Engineer: The target is the protein VAC14 homolog from Mesangiospermae: MADALSVIPAAVLRNLSDKLYEKRKNAALEVEGIVKQLAAAGDHDKITAVIKLLTTEFTYSPQSNHRKGGLIGLAAATVGLTTEAAQHLEVSFCI

The starting minibinder is: SKEEEEYVKKLFKFLGLKPNDKEIVESFIATLEDEEFKELISKFSKKFLKKLIKIMKKYAEKLN

This is the structural model for those sequences.
Amino acid sequence: MADALSVIPAAVLRNLSDKLYEKRKNAALEVEGIVKQLAAAGDHDKITAVIKLLTTEFTYSPQSNHRKGGLIGLAAATVGLTTEAAQHLEVSFCI
Amino acid sequence: SKEEEEYVKKLFKFLGLKPNDKEIVESFIATLEDEEFKELISKFSKKFLKKLIKIMKKYAEKLN
Repeated sequence: MADALSVIPAAVLRNLSDKLYEKRKNAALEVEGIVKQLAAAGDHDKITAVIKLLTTEFTYSPQSNHRKGGLIGLAAATVGLTTEAAQHLEVSFCI
Repeated sequence: SKEEEEYVKKLFKFLGLKPNDKEIVESFIATLEDEEFKELISKFSKKFLKKLIKIMKKYAEKLN
């Protein structure tokens, strides 16, 4: 499923692997907001797609800036899942 | 506790991260602890973030 590309702007993904920490950090904040909105909407399929994109294309990339961006992106996504709808955290760990 | 340990394993499984890889676990903790990151992240989640860091550090101590 390529639904993650429909929810994360291309510019955010480019900045997430930027050489500059400030750009990666700001892109991660965008990811937090997106995941928060998806969690509030109960759109678990899109949340899973976003997580999968970050892990496979960034965190485990052979490129160093992608790995750094993936880690901060996943950290931001995890934080985004813990909004007032914290009961969705159980769903986020999908058994 | 066992519940906290299982939470971390389930979280990492959901994220697609290897929970027995100490380097990735410690890198994730360092990312969460970054003061600039904390300041920019939603205020709704600060209590959760503090708890997550605590349980992640305990989990990391069990890894070699």

Analyst: All structures and binding effects here are predictions rather than measurements, and they may be mistaken.

Engineer: What does D34T/L40R/L52N do to the binder?

Analyst: Predicted binding is reduced. Arg40, on helix 3, gains a salt bridge to target Glu32 but gives up leucine's contact with target Lys25. In the preceding loop, Thr34 loses aspartate's hydrogen bond to target Tyr21, while Asn52 drops a faint contact. The losses may outweigh the new charge pair, and the start remains the working design.

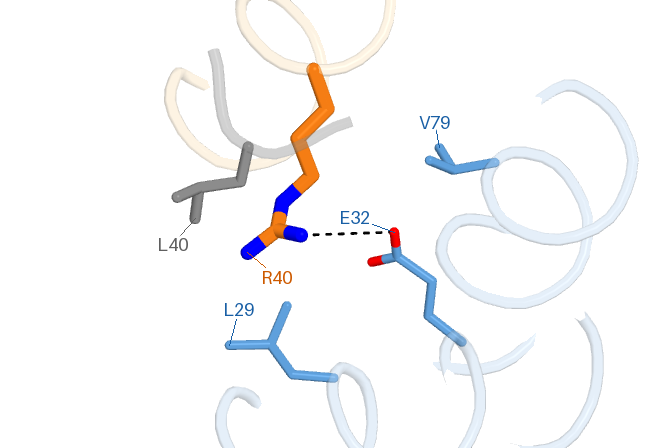
L40R near target Leu29 and Glu32, with the old binder laid onto the new pose, the old side chain gray, the new orange and target residues blue. Each close-up shows one of several predicted models, with close polar atoms joined by dashes; a bond that most other predictions lack is treated as absent in the text.

Engineer: How about S27E/S45G?

Analyst: This candidate outperforms the start in silico and becomes the working design. On helix 2, Ser27 only grazes target Leu71, whereas the longer Glu27 rests against it and pairs with target Arg67. Gly45, on helix 4, sheds marginal contacts. The salt bridge is a plausible cause, though neither edit is isolated.

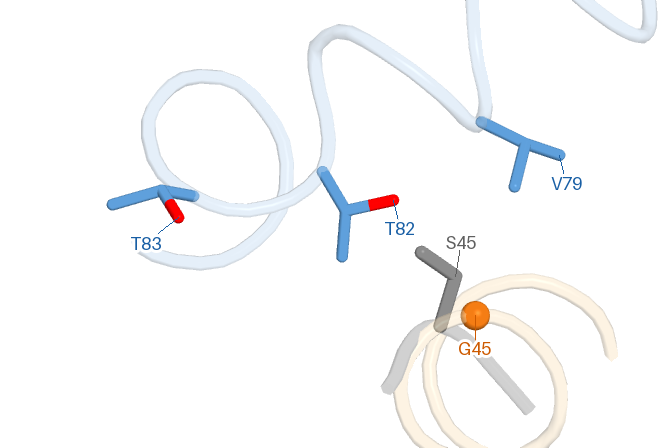
S45G beside target Val79, Thr82 and Thr83.

Engineer: And L15E/L40D?

Analyst: Predicted affinity is far lower, and no reliable bound arrangement emerges. In the working design, Leu15 on helix 1 lies against target Ile51, and Leu40 against target Lys25 and Leu29. Placing acids beside largely nonpolar surfaces is probably costly.

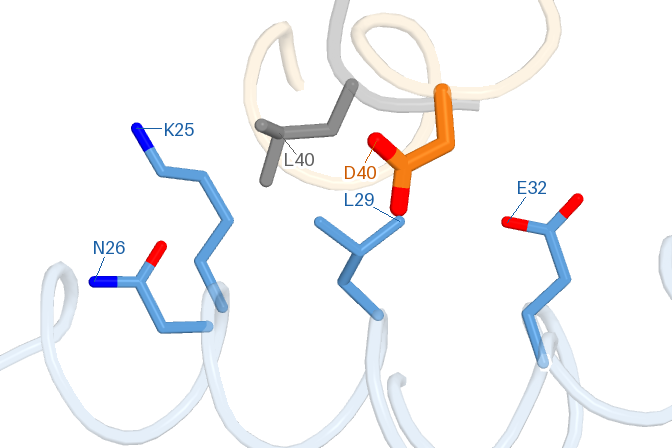
L40D laid onto the earlier design's pose, near target Lys25, Leu29 and Glu32.

Engineer: What happens with K18M/E27Y?

Analyst: It underperforms badly in silico. Loop residue Met18 keeps the backbone hydrogen bond to target Tyr60 and adds packing there. Tyr27 leans on target Lys68 and Leu71 but forfeits the Arg67 salt bridge. That loss or the ring's bulk may matter.

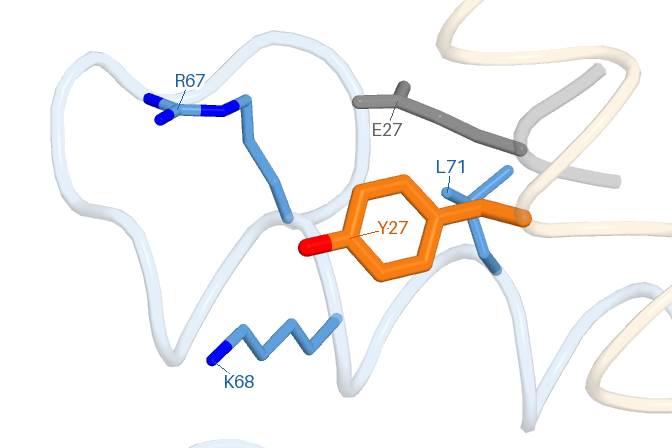
E27Y with target Arg67, Lys68 and Leu71.

Engineer: What about E27A/E36D?

Analyst: The pair is predicted to be harmful. Ala27 cannot bridge to target Arg67. On helix 3, the shorter Asp36 still touches target Tyr21 and avoids the like charge of target Glu22, but no longer pairs with target Lys25. Losing both salt bridges may explain the result.

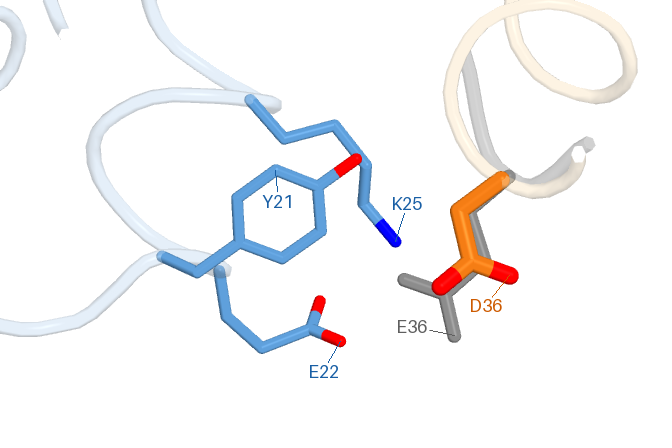
E36D among target Tyr21, Glu22 and Lys25.

Engineer: How does E27P/K51V fare?

Analyst: Predicted binding is greatly reduced. On helix 4, Val51 loses lysine's packing against target Leu89 and its salt bridge to target Glu90. Pro27 loses the link to target Arg67 and, lacking a backbone amide hydrogen, probably disturbs helix 2.

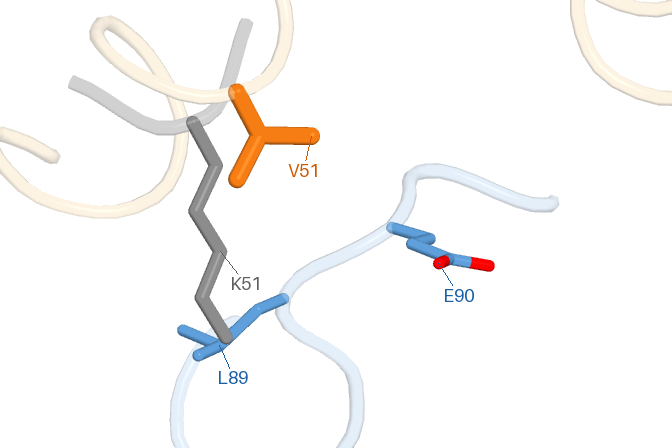
K51V near target Leu89 and Glu90.

Engineer: And E36M/K51L?

Analyst: Predicted affinity is lower. Met36 lies against target Tyr21 and Lys25, and Leu51 meets target Cys94, but the salt bridges to target Lys25 and Glu90 disappear. Nonpolar contact seems an inadequate substitute in this combination.

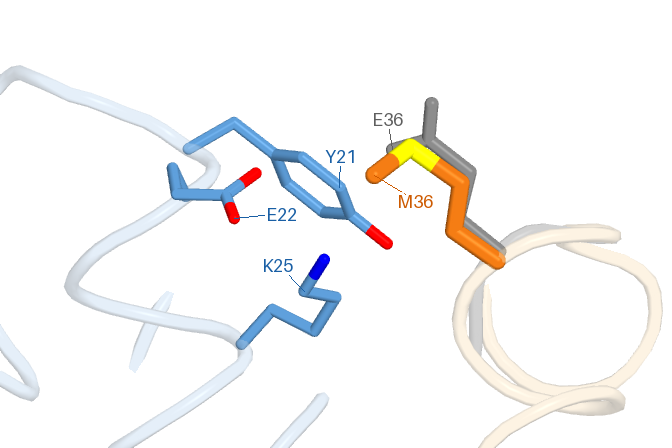
E36M beside target Tyr21, Glu22 and Lys25.

Engineer: What comes of Y7H/L15S?

Analyst: This candidate is predicted to bind far more weakly, and its placement is uncertain. Both edits are on helix 1. Tyr7 only brushes target Leu89 beforehand, so I suspect the loss of Leu15's hydrophobic contact with target Ile51, although histidine could contribute.

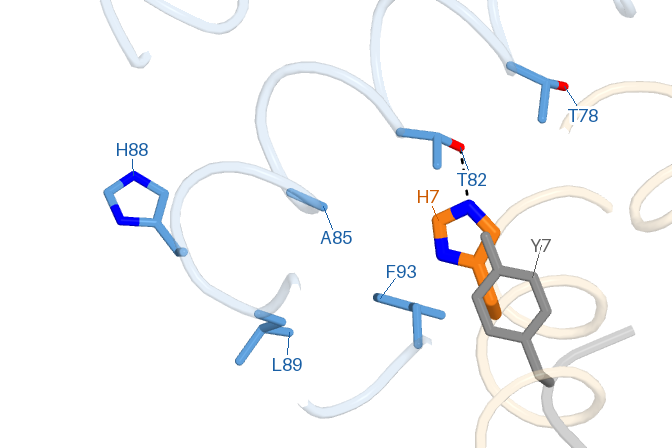
Y7H near target Leu89 and Phe93.

Engineer: What does I41L/F44E do?

Analyst: Predicted binding is improved, and both edits join the working design. Loop residue Leu41 covers target Val79, as isoleucine does. On helix 4, Glu44 exchanges phenylalanine's glancing contact with target Thr82 for one with Thr83. Elsewhere, binder Thr31 reaches target Leu71, and binder Phe37 gains a backbone hydrogen bond to target Tyr21, suggesting an indirect improvement in fit.

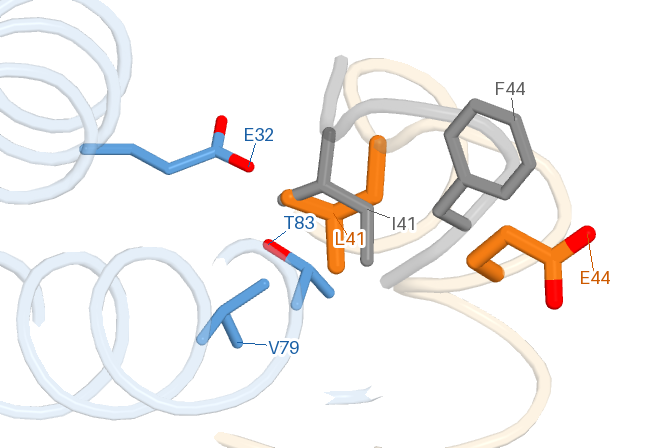
I41L/F44E with target Glu32, Val79 and Thr83.

Engineer: How about F14M/I24N?

Analyst: It underperforms by a wide margin in silico. Met14, on helix 1, retains phenylalanine's partners, target Ile51 and Leu81, but Asn24 on helix 2 loses target Leu71. Binder Leu15's backbone hydrogen bond to target Thr55 also goes. A flexible chain may hold this region less firmly than a ring, and asparagine is a poor partner for leucine.

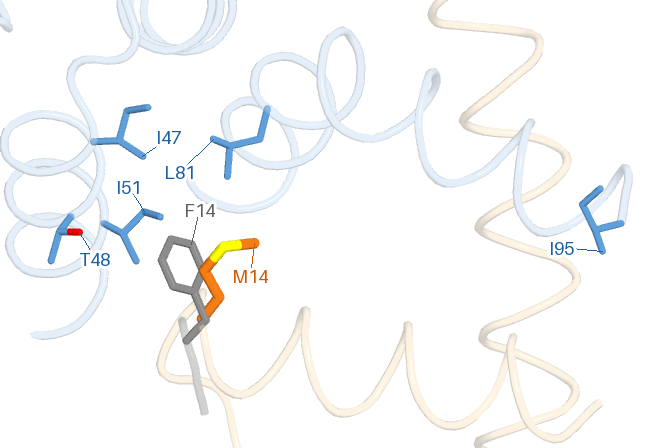
F14M beside target Ile51 and Leu81.

Engineer: And E27R/L49Y?

Analyst: Predicted affinity is much lower. Arg27 touches target Leu71 but replaces the acidic partner of target Arg67 with a like charge. On helix 4, Tyr49 presses on target Val79, which leucine only skims, and hydrogen-bonds to the backbone of target Ala75. Charge reversal or crowding could outweigh those gains.

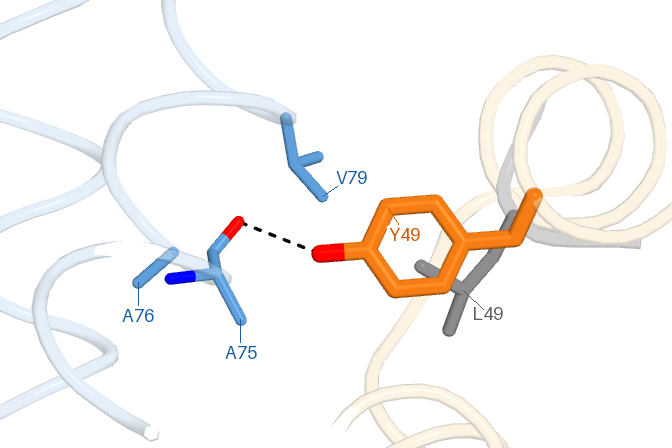
L49Y near target Ala75, Ala76 and Val79.

Engineer: What about F28Y/F48H?

Analyst: Together they are predicted to be very harmful. On helix 2, Tyr28 gains a hydrogen bond to target Thr78 but loses target Leu74. On helix 4, Phe48 spans target Thr78, Val79, Thr82 and Phe93, whereas histidine keeps only Thr82. This mostly hydrophobic surface appears to prefer nonpolar rings.

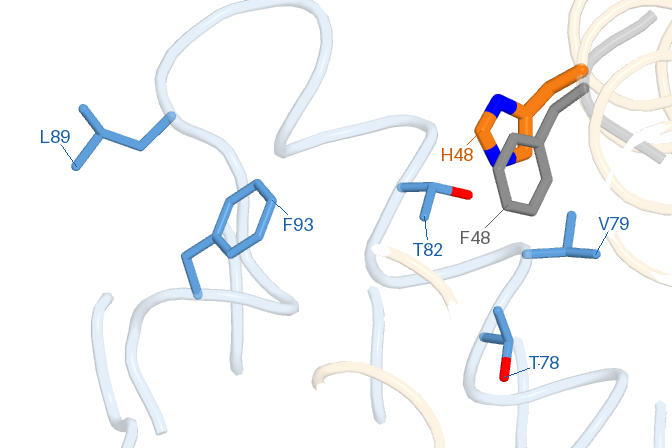
F48H among target Thr78, Val79, Thr82 and Phe93.

Engineer: How does L15R/K51F compare?

Analyst: Predicted binding is sharply reduced, with no dependable model of the complex. Binder Lys51 has no lasting target contact in the current working design, which points toward Arg15 bringing charge to target Ile51. Every polar replacement of Leu15 accompanies uncertain placement, though always alongside another edit.

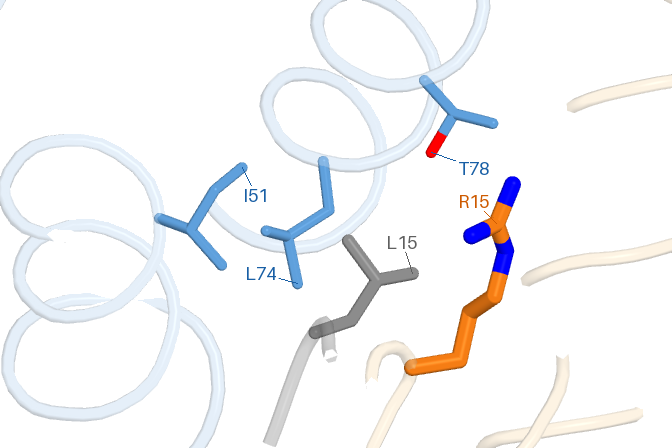
L15R laid onto the earlier design's pose, near target Ile51, Leu74 and Thr78.

Engineer: What happens with Y7W/D34M?

Analyst: The candidate heavily underperforms in silico. Trp7 keeps tyrosine's contact with target Phe93. Met34 spreads over target Tyr21, Lys25 and Ile72, but loses the hydrogen bond to Tyr21. That bond may be worth more than the added packing, or tryptophan may be too large.

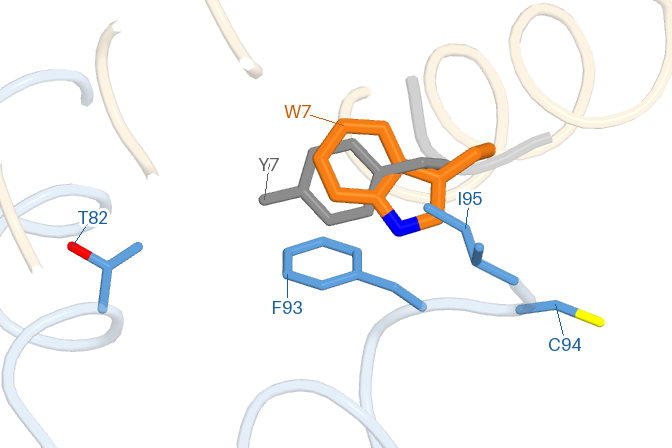
Y7W beside target Phe93 and Cys94.

Engineer: And F28L/F37Q?

Analyst: Predicted affinity is far lower. Phe37, on helix 3, covers target Ile72, Ala75 and Ala76, while glutamine scarcely reaches Ile72. Leu28 meets target Leu71 instead of Leu74 and Ala75. The binder shifts, and its Asp34 loses the hydrogen bond to target Tyr21, so one or both rings probably anchor it.

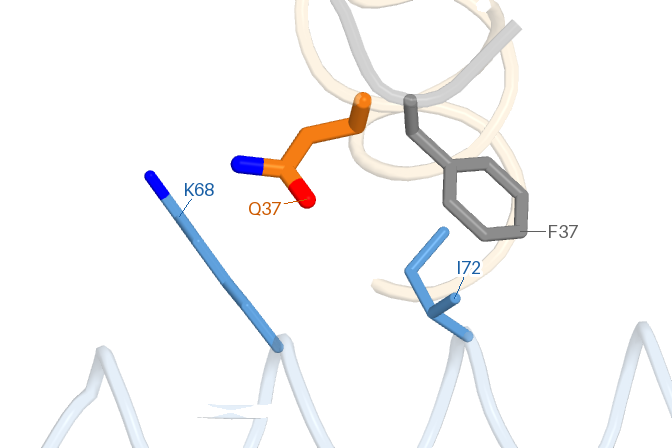
F37Q near target Lys68 and Ile72, with the old binder laid onto the new pose.

Engineer: What does D34Y/L40D give?

Analyst: Predicted binding is strongly reduced. Tyr34 touches target Tyr21 without hydrogen-bonding to it, Asp40 loses target Lys25 and Leu29, and binder Glu36 no longer pairs with target Lys25. This again fits a useful role for Asp34, though the acid at 40 may carry its own penalty.

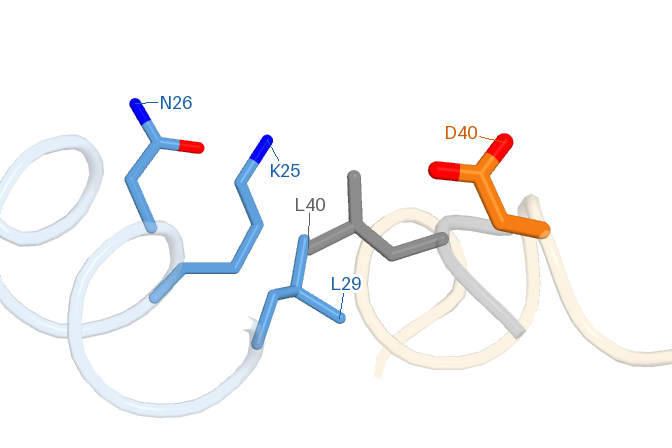
L40D with target Lys25, Asn26 and Leu29.

Engineer: How about T31E/L40G?

Analyst: Predicted binding is essentially unchanged, so the working design stays. On helix 2, Glu31 keeps threonine's contacts with target Leu71 and Ile72. Gly40 surrenders most of leucine's packing, but binder Phe37 now reaches target Leu29, and binder Leu41 target Glu32. Those neighbors may compensate.

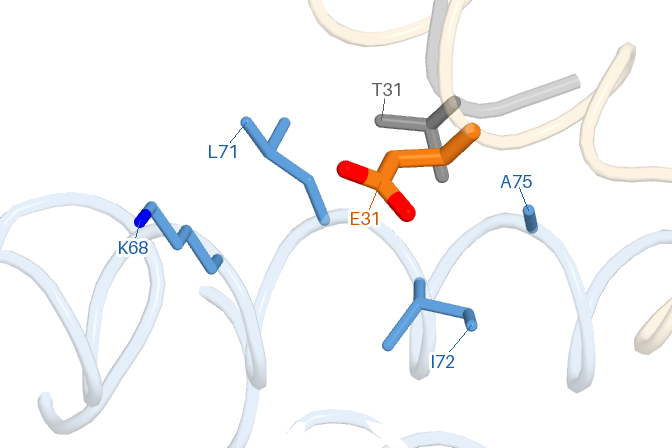
T31E beside target Leu71 and Ile72.

Engineer: And Y7F/E27A/L40G?

Analyst: Predicted affinity is higher, and this becomes the working design. Phe7 stays against target Phe93 without tyrosine's hydroxyl, which may suit that nonpolar partner. With Gly40, binder Phe37 and Leu41 again reach target Leu29 and Glu32. Yet the salt bridges to target Arg67 and Lys25 are lost, so contacts do not fully explain the gain, and no single edit can take credit.

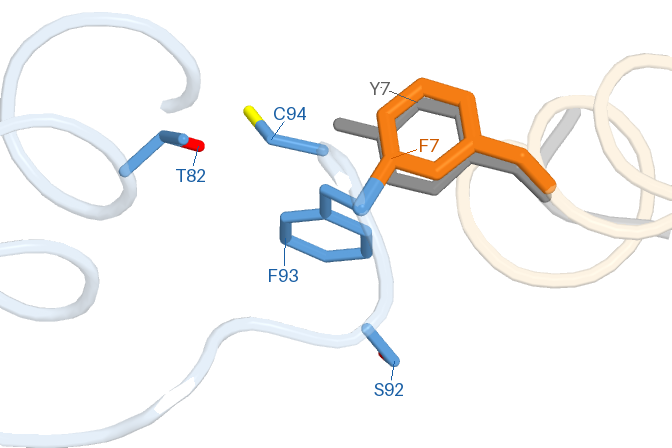
Y7F near target Thr82 and Phe93.

Engineer: Which design is best overall?

Analyst: The one carrying Y7F/S27A/L40G/I41L/F44E/S45G relative to the start, which it far outperforms in silico, with a confidently modelled interface. Its sequence is: SKEEEEFVKKLFKFLGLKPNDKEIVEAFIATLEDEEFKEGLSKEGKKFLKKLIKIMKKYAEKLN

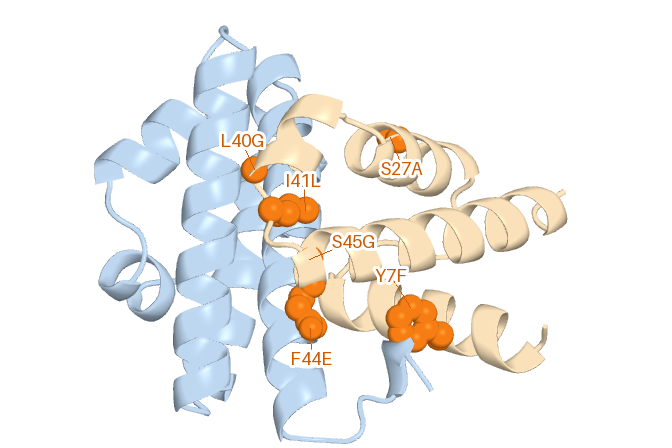
The whole final complex, with the target pale blue, the binder pale orange and side chains that differ from the start as orange spheres.

Engineer: What does this target want from a binder?

Analyst: The predictions favor a broad hydrophobic face. Binder Phe14 and Leu15 meet target Ile51, binder Phe7 and Leu11 meet target Phe93, and binder Phe28, Phe37 and Phe48 cover the target from Ile72 to Thr82. They also favor keeping binder Asp34 for its hydrogen bond to target Tyr21. Salt bridges appear negotiable: binder position 27 can take glutamate or alanine, depending on accompanying edits, and position 40 tolerates glycine.

Since the edits come in groups, the cautions are inferences. The predictions disfavor polar residues at binder position 15, smaller or more polar replacements for the phenylalanines at 14, 28, 37 and 48, charge at 40, and proline, tyrosine or arginine at 27.